Reading an antibody interface on a DUF2000 domain-containing protein

The surface this antibody Fv covers combines an acidic loop, a partly hydrophobic patch over neighbouring strands, an asparagine-bearing loop and the side of a helix. It belongs to a DUF2000 domain-containing protein from Bacillota. All structures, and all judgements of whether binding rises or falls, are computed rather than measured.

Target sequence: MKCIMIVDENLPTGIIANTTAALGISLASAVNGLIGKKLLDKDGRTHQGITNIPIPILTLSKEEIKVRYDELLEKQDEDIHVIGFSEIAQKSLNYDDYGVKLLGVSKSEINYLGLCLYGPKKKINKLTGNLKMLR

Starting design: VH: QVQLVQSGAELKKPGSSVKVSCKASGYVSVFAIFNWVKQAPGQGLEWIGRIYKNNGFTHYNQDFKDKATLTVDKSTNTAYMELSSLRSEDTAVYYCAREYQDRFPDWGQGTLVTVSS VL: DIQMTQSPSTLSASVGDRVTITCKASENLFVLLSWYQQKPGKAPKLLIYGASILHTGVPSRFSGSGSGTDFTLTISSLQPDDFATYYCGQVNKDSATFGQGTKVEVK

Modelled complex:
């Protein structure tokens, strides 16, 4: 199993950070067992569990992110979790506002700040193998 | 398409237990989620709980948390529901169903469990 | 816990009738509501999801509408195959629940 995130590197750093944070929260809820156990350090202090998998962050242009997301949703491969963070979500006042806005638009009207993909390593590598890392 | 085939009918005495199986065949996702639903004679559908194939994580209806135990064998794509301390009110048809997003597109044929003295 | 209340509990109808069944949820579901058909001795079958989207292979005489807490299933012209019990249902990350059912029977 492999997780990756794809963002538009031309976004402000704070927006990239928020986008990946939001995608990470959504992934942890969508796929159980990604949070590791609590751990002790040498002084006996307890550290809360965090992600138990690596999450590389790759880049694509805004236009390419939209194409990839729309293709993945059309394909509906049930072995791949696909999570998108749209401009509509980012610009909404709250989740109710987001729901109303999203229902009022078609796929052609939606652009994405970032994506998260999770699934079998071979499938994820096939989709993302040529993408560069966020620097 | 996913096909769900359940184990056969069971006749049980009060106080015993029963384990119902639900085998998924066809294209079964690594993220498959099995749900169990009770239907007592002449009654509606009552959700019991769910289990995630990939890691065995479960959610239970509060009314069933002390009655039902859900397990899964991911190597055979088979979900199990064990009912304990059987009583006459546990007499029902029990369905397994595959969850996909916000819905149950696939259902097993049902397993009748009859509890009588 | 989300509670689902259907109306009516039983409905007598003739072939060709327009049939309407309602479902009220105790919480805002947005459009995440499904309808199921069940015939005696058979498993339920998914008819509609997302309040209004027909599942594959479902006849176009079935339609769904609503959002929030109020939802409707409509059969535009009842056929002999449509005499059955109908359930609304919701599924979320914590649980699933069903309405109590509406039996559509021969008048």

Binder residues are marked HC (heavy chain) or LC (light chain), and unmarked residues are the target's. Numbering runs sequentially along each chain and follows no antibody scheme.

Would HC V30L/F31E be worth keeping? No, predicted binding declines sharply. In the starting design, HC Val30 hydrogen-bonds to Asp79 through its backbone, while HC Phe31 rests against Met1, Val31, Asp79, His81, Tyr118 and Gly119. The variant cannot be placed reliably, but trading that ring for a negative charge beside Asp79 plausibly costs packing and adds repulsion.

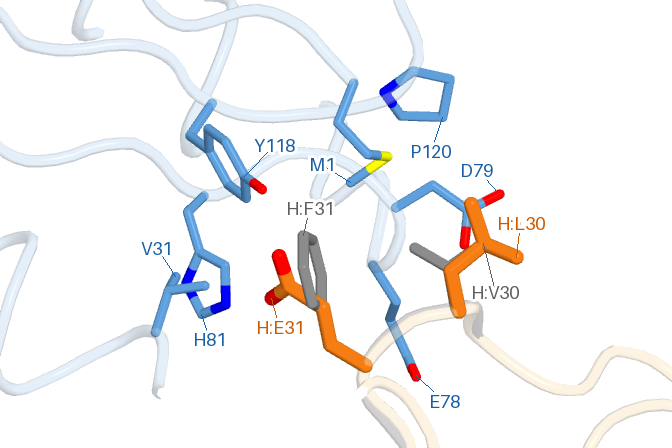
HC V30L/F31E is laid onto the earlier pose near Met1, Asp79, His81 and Tyr118, with old side chains gray, new ones orange and target residues blue. These views use one predicted model apiece and draw its polar contacts as dashes; only those that persist from model to model count as bonds in the text.

If we swap in HC F31N/R98H, does the binder hold on any differently? Yes, it is predicted to lose some hold, and its position becomes uncertain. Asparagine lacks the broad face of HC Phe31, and mostly neutral histidine is unlikely to replace the salt bridge from HC Arg98 to Glu78. Either loss could be responsible.

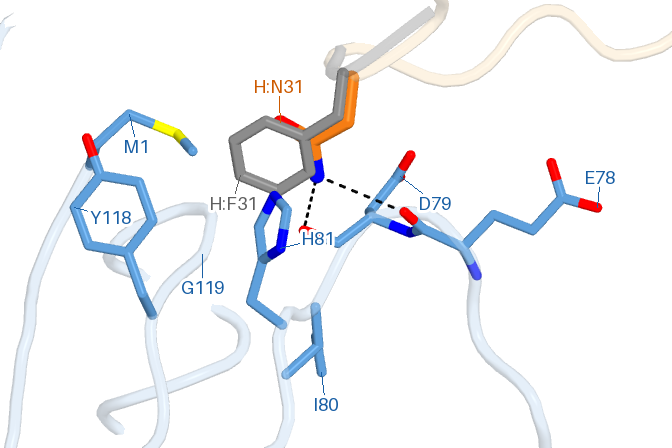
HC F31N is shown among Met1, Asp79, His81 and Tyr118.

Does HC Y52S/Y100M with LC F30Y leave binding unchanged? No, computed binding drops steeply. Beforehand, HC Tyr52 grazes Asn32, HC Tyr100 lies against Glu78, and LC Phe30 covers Gly99 on the helix. Removing both heavy-chain rings may cost support, though there is no dependable model of the complex to check this against.

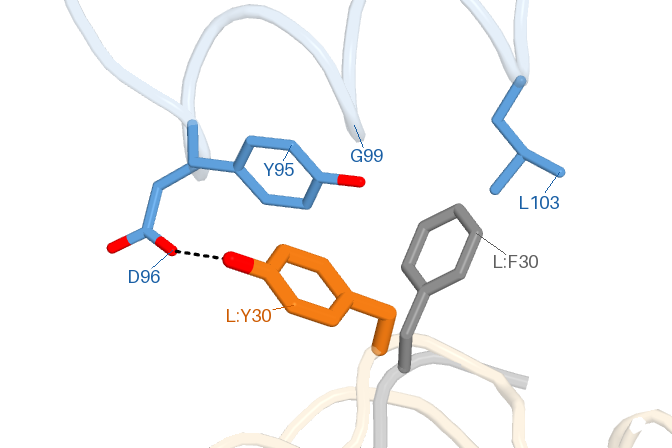
LC F30Y is shown beside Tyr95, Asp96, Gly99 and Leu103.

Will the target be bound less tightly after HC F31H/F57Q? Yes, less tightly, by prediction. HC His31 hydrogen-bonds to the Asp79 backbone but lacks phenylalanine's contacts with Met1, Val31 and Gly119, although HC Val30 now reaches Met1. HC Gln57 adds a hydrogen bond to Asn32, while HC Asn55 loses its bond to that residue's backbone. The new polar contacts apparently fail to repay what is lost.

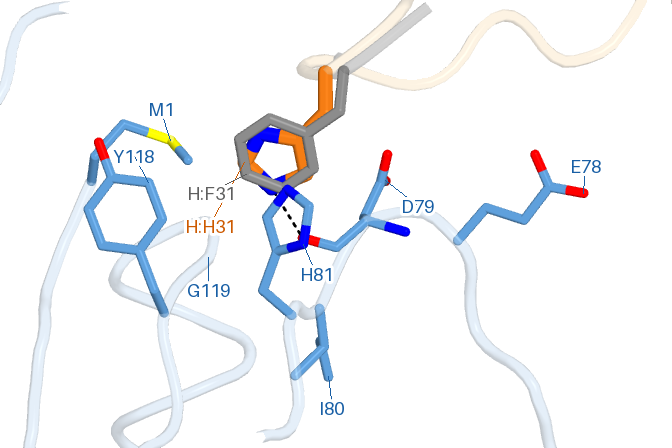
HC F31H is shown with Met1, Asp79, His81 and Tyr118.

Would you expect HC S29A/N55S/R98G to destabilise the complex? Yes, it is predicted to be greatly destabilised, with no clear binding arrangement. Alanine lacks the hydroxyl of HC Ser29, which hydrogen-bonds to Asp79 and the Glu78 backbone, and glycine cannot form a salt bridge to Glu78. The acidic loop probably loses much of its anchoring, and the shorter HC Ser55 may also miss Asn32.

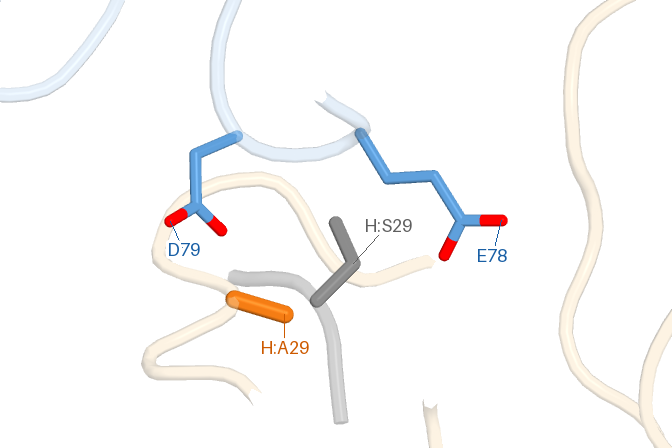
HC S29A is shown next to Glu78 and Asp79.

Would dropping HC V30I/N55E from the panel mean missing a better binder? Yes, it is predicted to bind better. HC Ile30 keeps the backbone bond to Asp79 and extends its packing to Met1 and Pro120. HC Glu55 still lies against Asn32 but loses the backbone hydrogen bond. The added nonpolar contact is a plausible cause, though neither mutation is tested alone. Both carry forward into the best design so far.

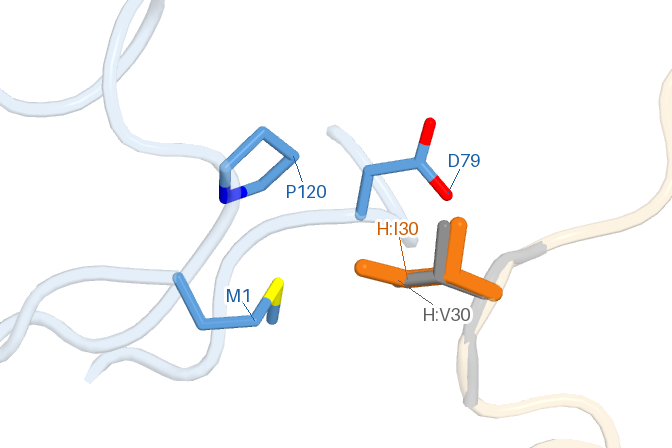
HC V30I is shown with Met1, Asp79 and Pro120.

If HC Y27F/F57Y with LC F30V were adopted, would it be worth keeping? No, modelled binding declines. Without its hydroxyl, HC Phe27 cannot hydrogen-bond to Asp79, and HC Tyr57 keeps contact with Asn32 but loses Gly33. The small LC Val30 gives up Gly99 and Leu103, and a new contact from LC Val31 to Leu103 seems insufficient compensation.

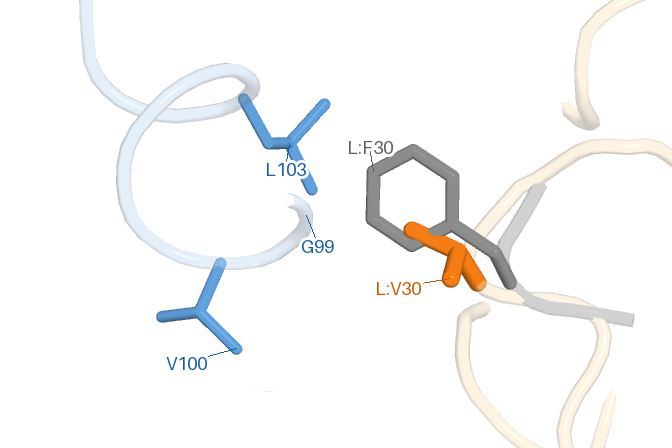
LC F30V is shown beside Gly99, Val100 and Leu103.

With HC Y52T/E55T/F57N swapped in, does the binder hold the target any differently? Yes, its predicted hold is far weaker. All three original side chains gather around Asn32, with HC Phe57 also reaching Gly33. Shortening them together may leave this loop uncovered, although the variant's placement is too uncertain to tell.

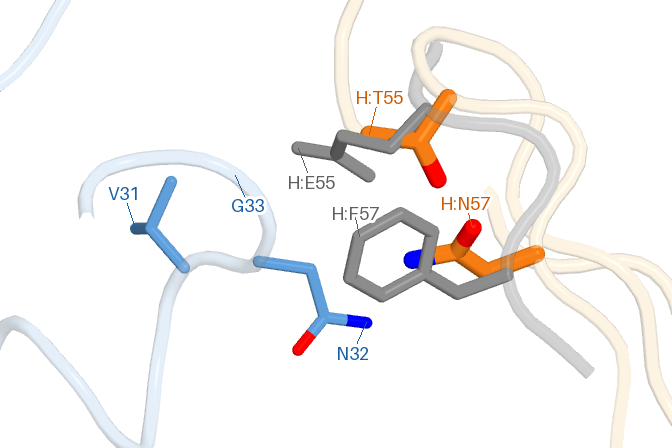
HC E55T/F57N is shown near Val31, Asn32 and Gly33.

Does HC S29N/Y52S/E55D leave binding unchanged? No, predicted binding falls a long way, and no trustworthy pose emerges. Asparagine may not fit the hydrogen bonds that the compact HC Ser29 makes to Glu78 and Asp79. Meanwhile, HC Ser52 and HC Asp55 have less reach towards Asn32.

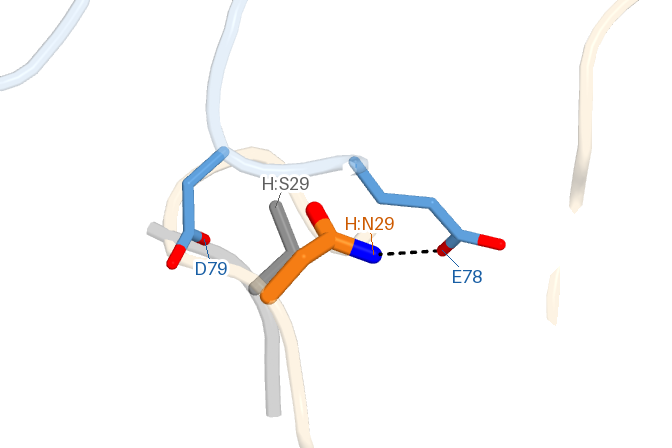
HC S29N is shown beside Glu78 and Asp79.

Will the target be bound less tightly after HC Y52N/F57W/R98Y? Yes, much less tightly in the computation. Tyrosine cannot reproduce the charge pairing of HC Arg98 with Glu78, and tryptophan may crowd Asn32 and Gly33. Both explanations rest on the old contacts, since the new ones are unresolved.

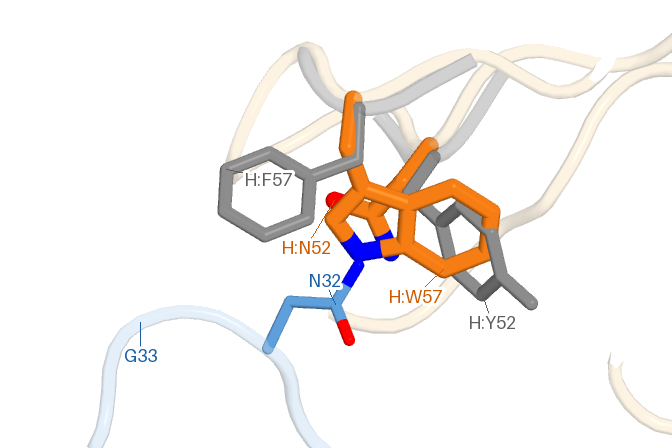
HC Y52N/F57W is shown with Asn32 and Gly33.

Would you expect HC Y52W/F57Y with LC F30L to destabilise the complex? Yes, the modelled complex is less stable. HC Trp52 only brushes Asn32, as tyrosine does, and HC Tyr57 again loses Gly33. LC Leu30 skims Gly99 and leaves Leu103 to LC Val31. A flat ring may cover the helix at glycine better than a branched chain does, but HC F57Y accompanies both branched replacements and could share the blame.

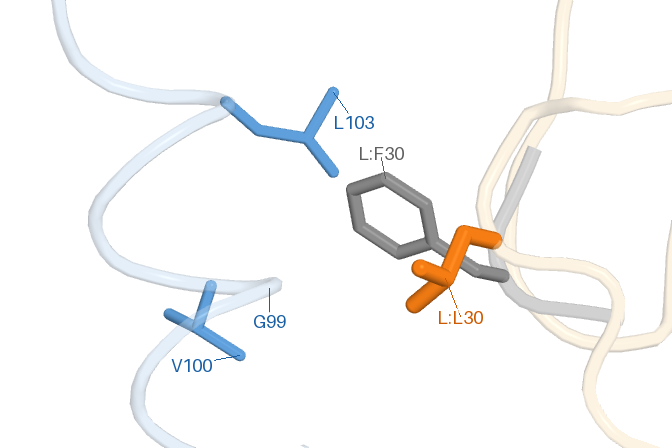
LC F30L is shown near Gly99, Val100 and Leu103.

Would leaving out HC Y27K/F31D/Y52R mean missing a better binder? No, expected binding declines heavily, and the model settles on no firm arrangement. Aspartate removes the HC Phe31 ring and, like glutamate earlier, probably brings a repelling charge near Asp79. The HC Tyr27 hydroxyl that bonds to Asp79 also disappears.

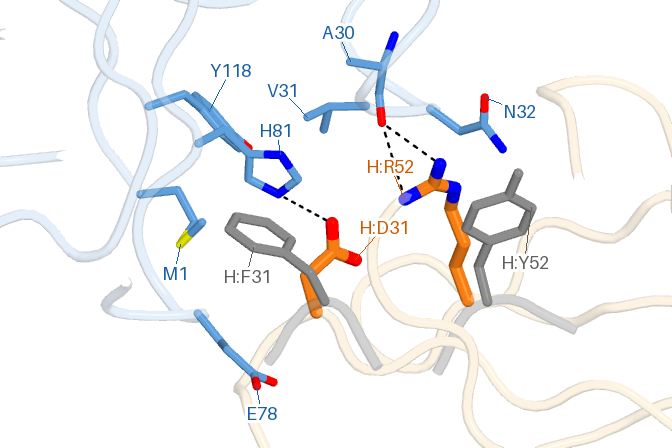
HC F31D/Y52R is shown among Met1, Asn32, His81 and Tyr118.

Would HC Y27R/Y52D/R98S be worth adopting? No, predicted binding is far poorer. The mutations remove both the tyrosine that bonds to Asp79 and the arginine that pairs with Glu78. No reliable pose is available, but a positive charge elsewhere near the acidic loop seems unable to rescue this combination.

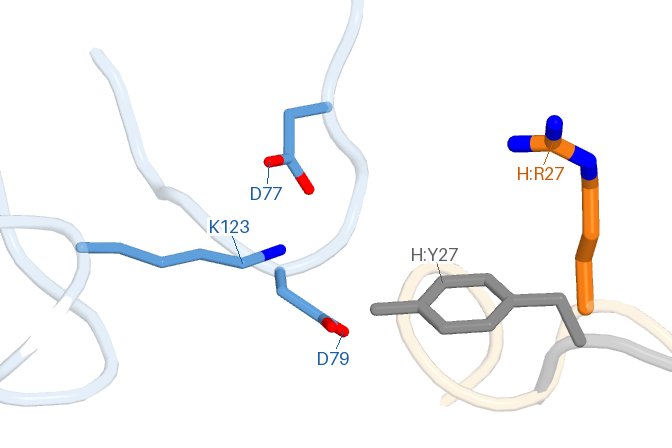
HC Y27R is laid onto the earlier pose near Asp77, Asp79 and Lys123.

If we swap in HC S29N/F31I/Y100S, does the binder's hold change? Yes, it is predicted to loosen greatly, leaving the new contacts uncertain. Isoleucine is hydrophobic but may not match the flat fit of HC Phe31 against His81 and Tyr118. The other mutations both alter partners of Glu78, so the cause cannot be isolated.

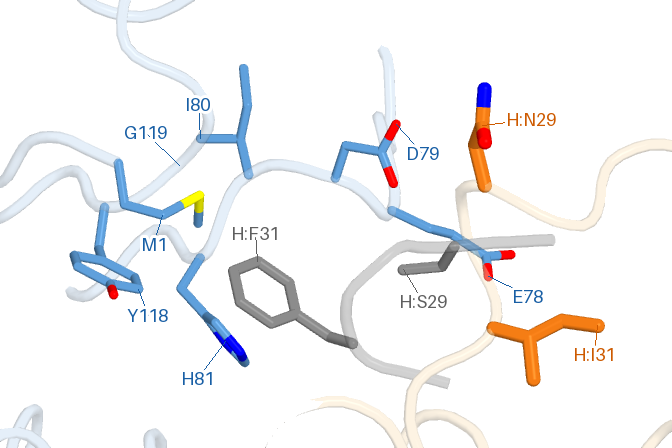
HC S29N/F31I is laid onto the earlier pose beside Glu78, Asp79, His81 and Tyr118.

Does HC Y52K/N54Y/Q101K leave binding unchanged? No, computed binding goes up. HC Lys52 turns a glancing contact with Asn32 into a hydrogen bond, and HC Glu55 gains one to the Asn32 backbone. Where HC Asn54 makes no lasting contact, tyrosine lies against Met1 and Val31 and hydrogen-bonds to Tyr118. HC Lys101 only just reaches Gln76. These gains apparently outweigh the contacts lost between HC Ile30 and Met1 and between LC Phe30 and Leu103. All three mutations join the best design so far.

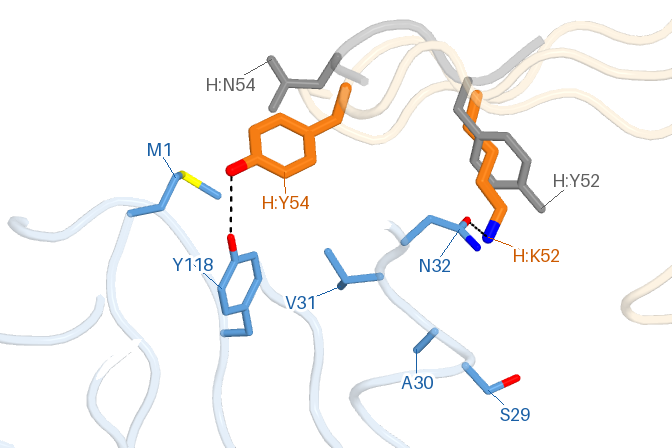
HC Y52K/N54Y is shown with Met1, Val31, Asn32 and Tyr118.

Will the target be bound less tightly after HC K52I/Y54F/Y100G? Yes, far less tightly, by prediction. HC Ile52 loses the hydrogen bond to Asn32, HC Phe54 keeps its packing but cannot bond to Tyr118, and HC Gly100 gives up Glu78. HC Ile30 regains Met1, which seems small compensation for these combined losses.

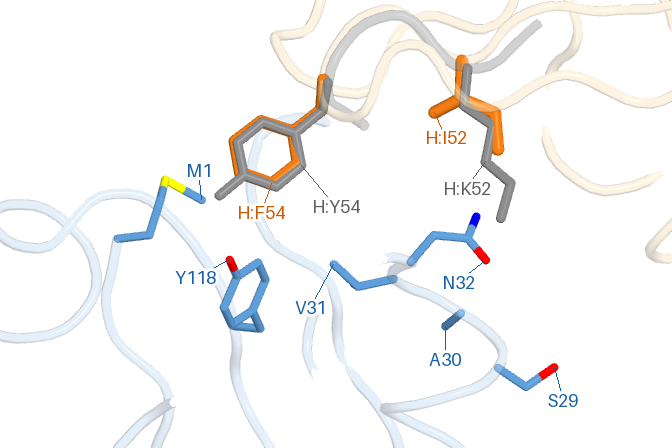
HC K52I/Y54F is shown with Met1, Val31, Asn32 and Tyr118.

The best design overall carries HC V30I/Y52K/N54Y/N55E/Q101K and an unchanged light chain. It is predicted to bind far better than the starting design, with moderate confidence in the modelled interface.

Final design: VH: QVQLVQSGAELKKPGSSVKVSCKASGYVSIFAIFNWVKQAPGQGLEWIGRIKKYEGFTHYNQDFKDKATLTVDKSTNTAYMELSSLRSEDTAVYYCAREYKDRFPDWGQGTLVTVSS VL: DIQMTQSPSTLSASVGDRVTITCKASENLFVLLSWYQQKPGKAPKLLIYGASILHTGVPSRFSGSGSGTDFTLTISSLQPDDFATYYCGQVNKDSATFGQGTKVEVK

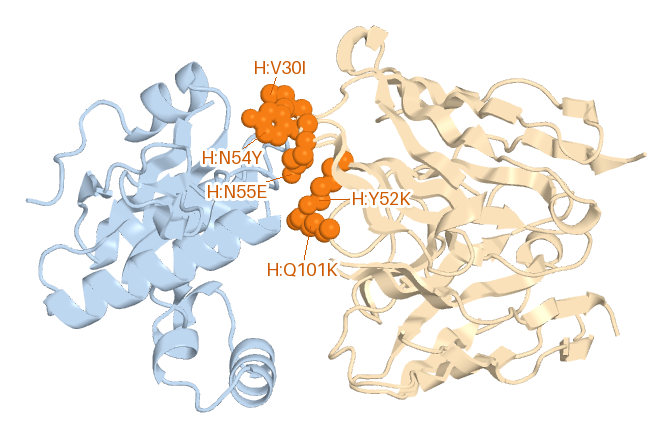
The whole final complex is shown with the target pale blue, the binder pale orange and side chains that differ from the start as orange spheres.

Because the mutations come in groups, preferences at single positions remain inferences. At the acidic loop, the predictions favor hydroxyls on HC Tyr27 and HC Ser29 for Asp79, with the positive HC Arg98 and aromatic HC Tyr100 for Glu78. Over the patch around Met1, His81, Tyr118 and Pro120, they favor the branched HC Ile30, the flat, nonpolar HC Phe31, and HC Tyr54, which both packs and hydrogen-bonds. Asn32 is suited by the long polar side chains of HC Lys52 and HC Glu55 beside the ring of HC Phe57, while the nonpolar LC Phe30 and LC Val31 cover the helix. The predictions disfavor combinations that replace HC Phe31, especially with an acid, remove the HC Arg98 salt bridge, strip hydrogen-bonding groups from the interface, or shrink the rings that lie against the target.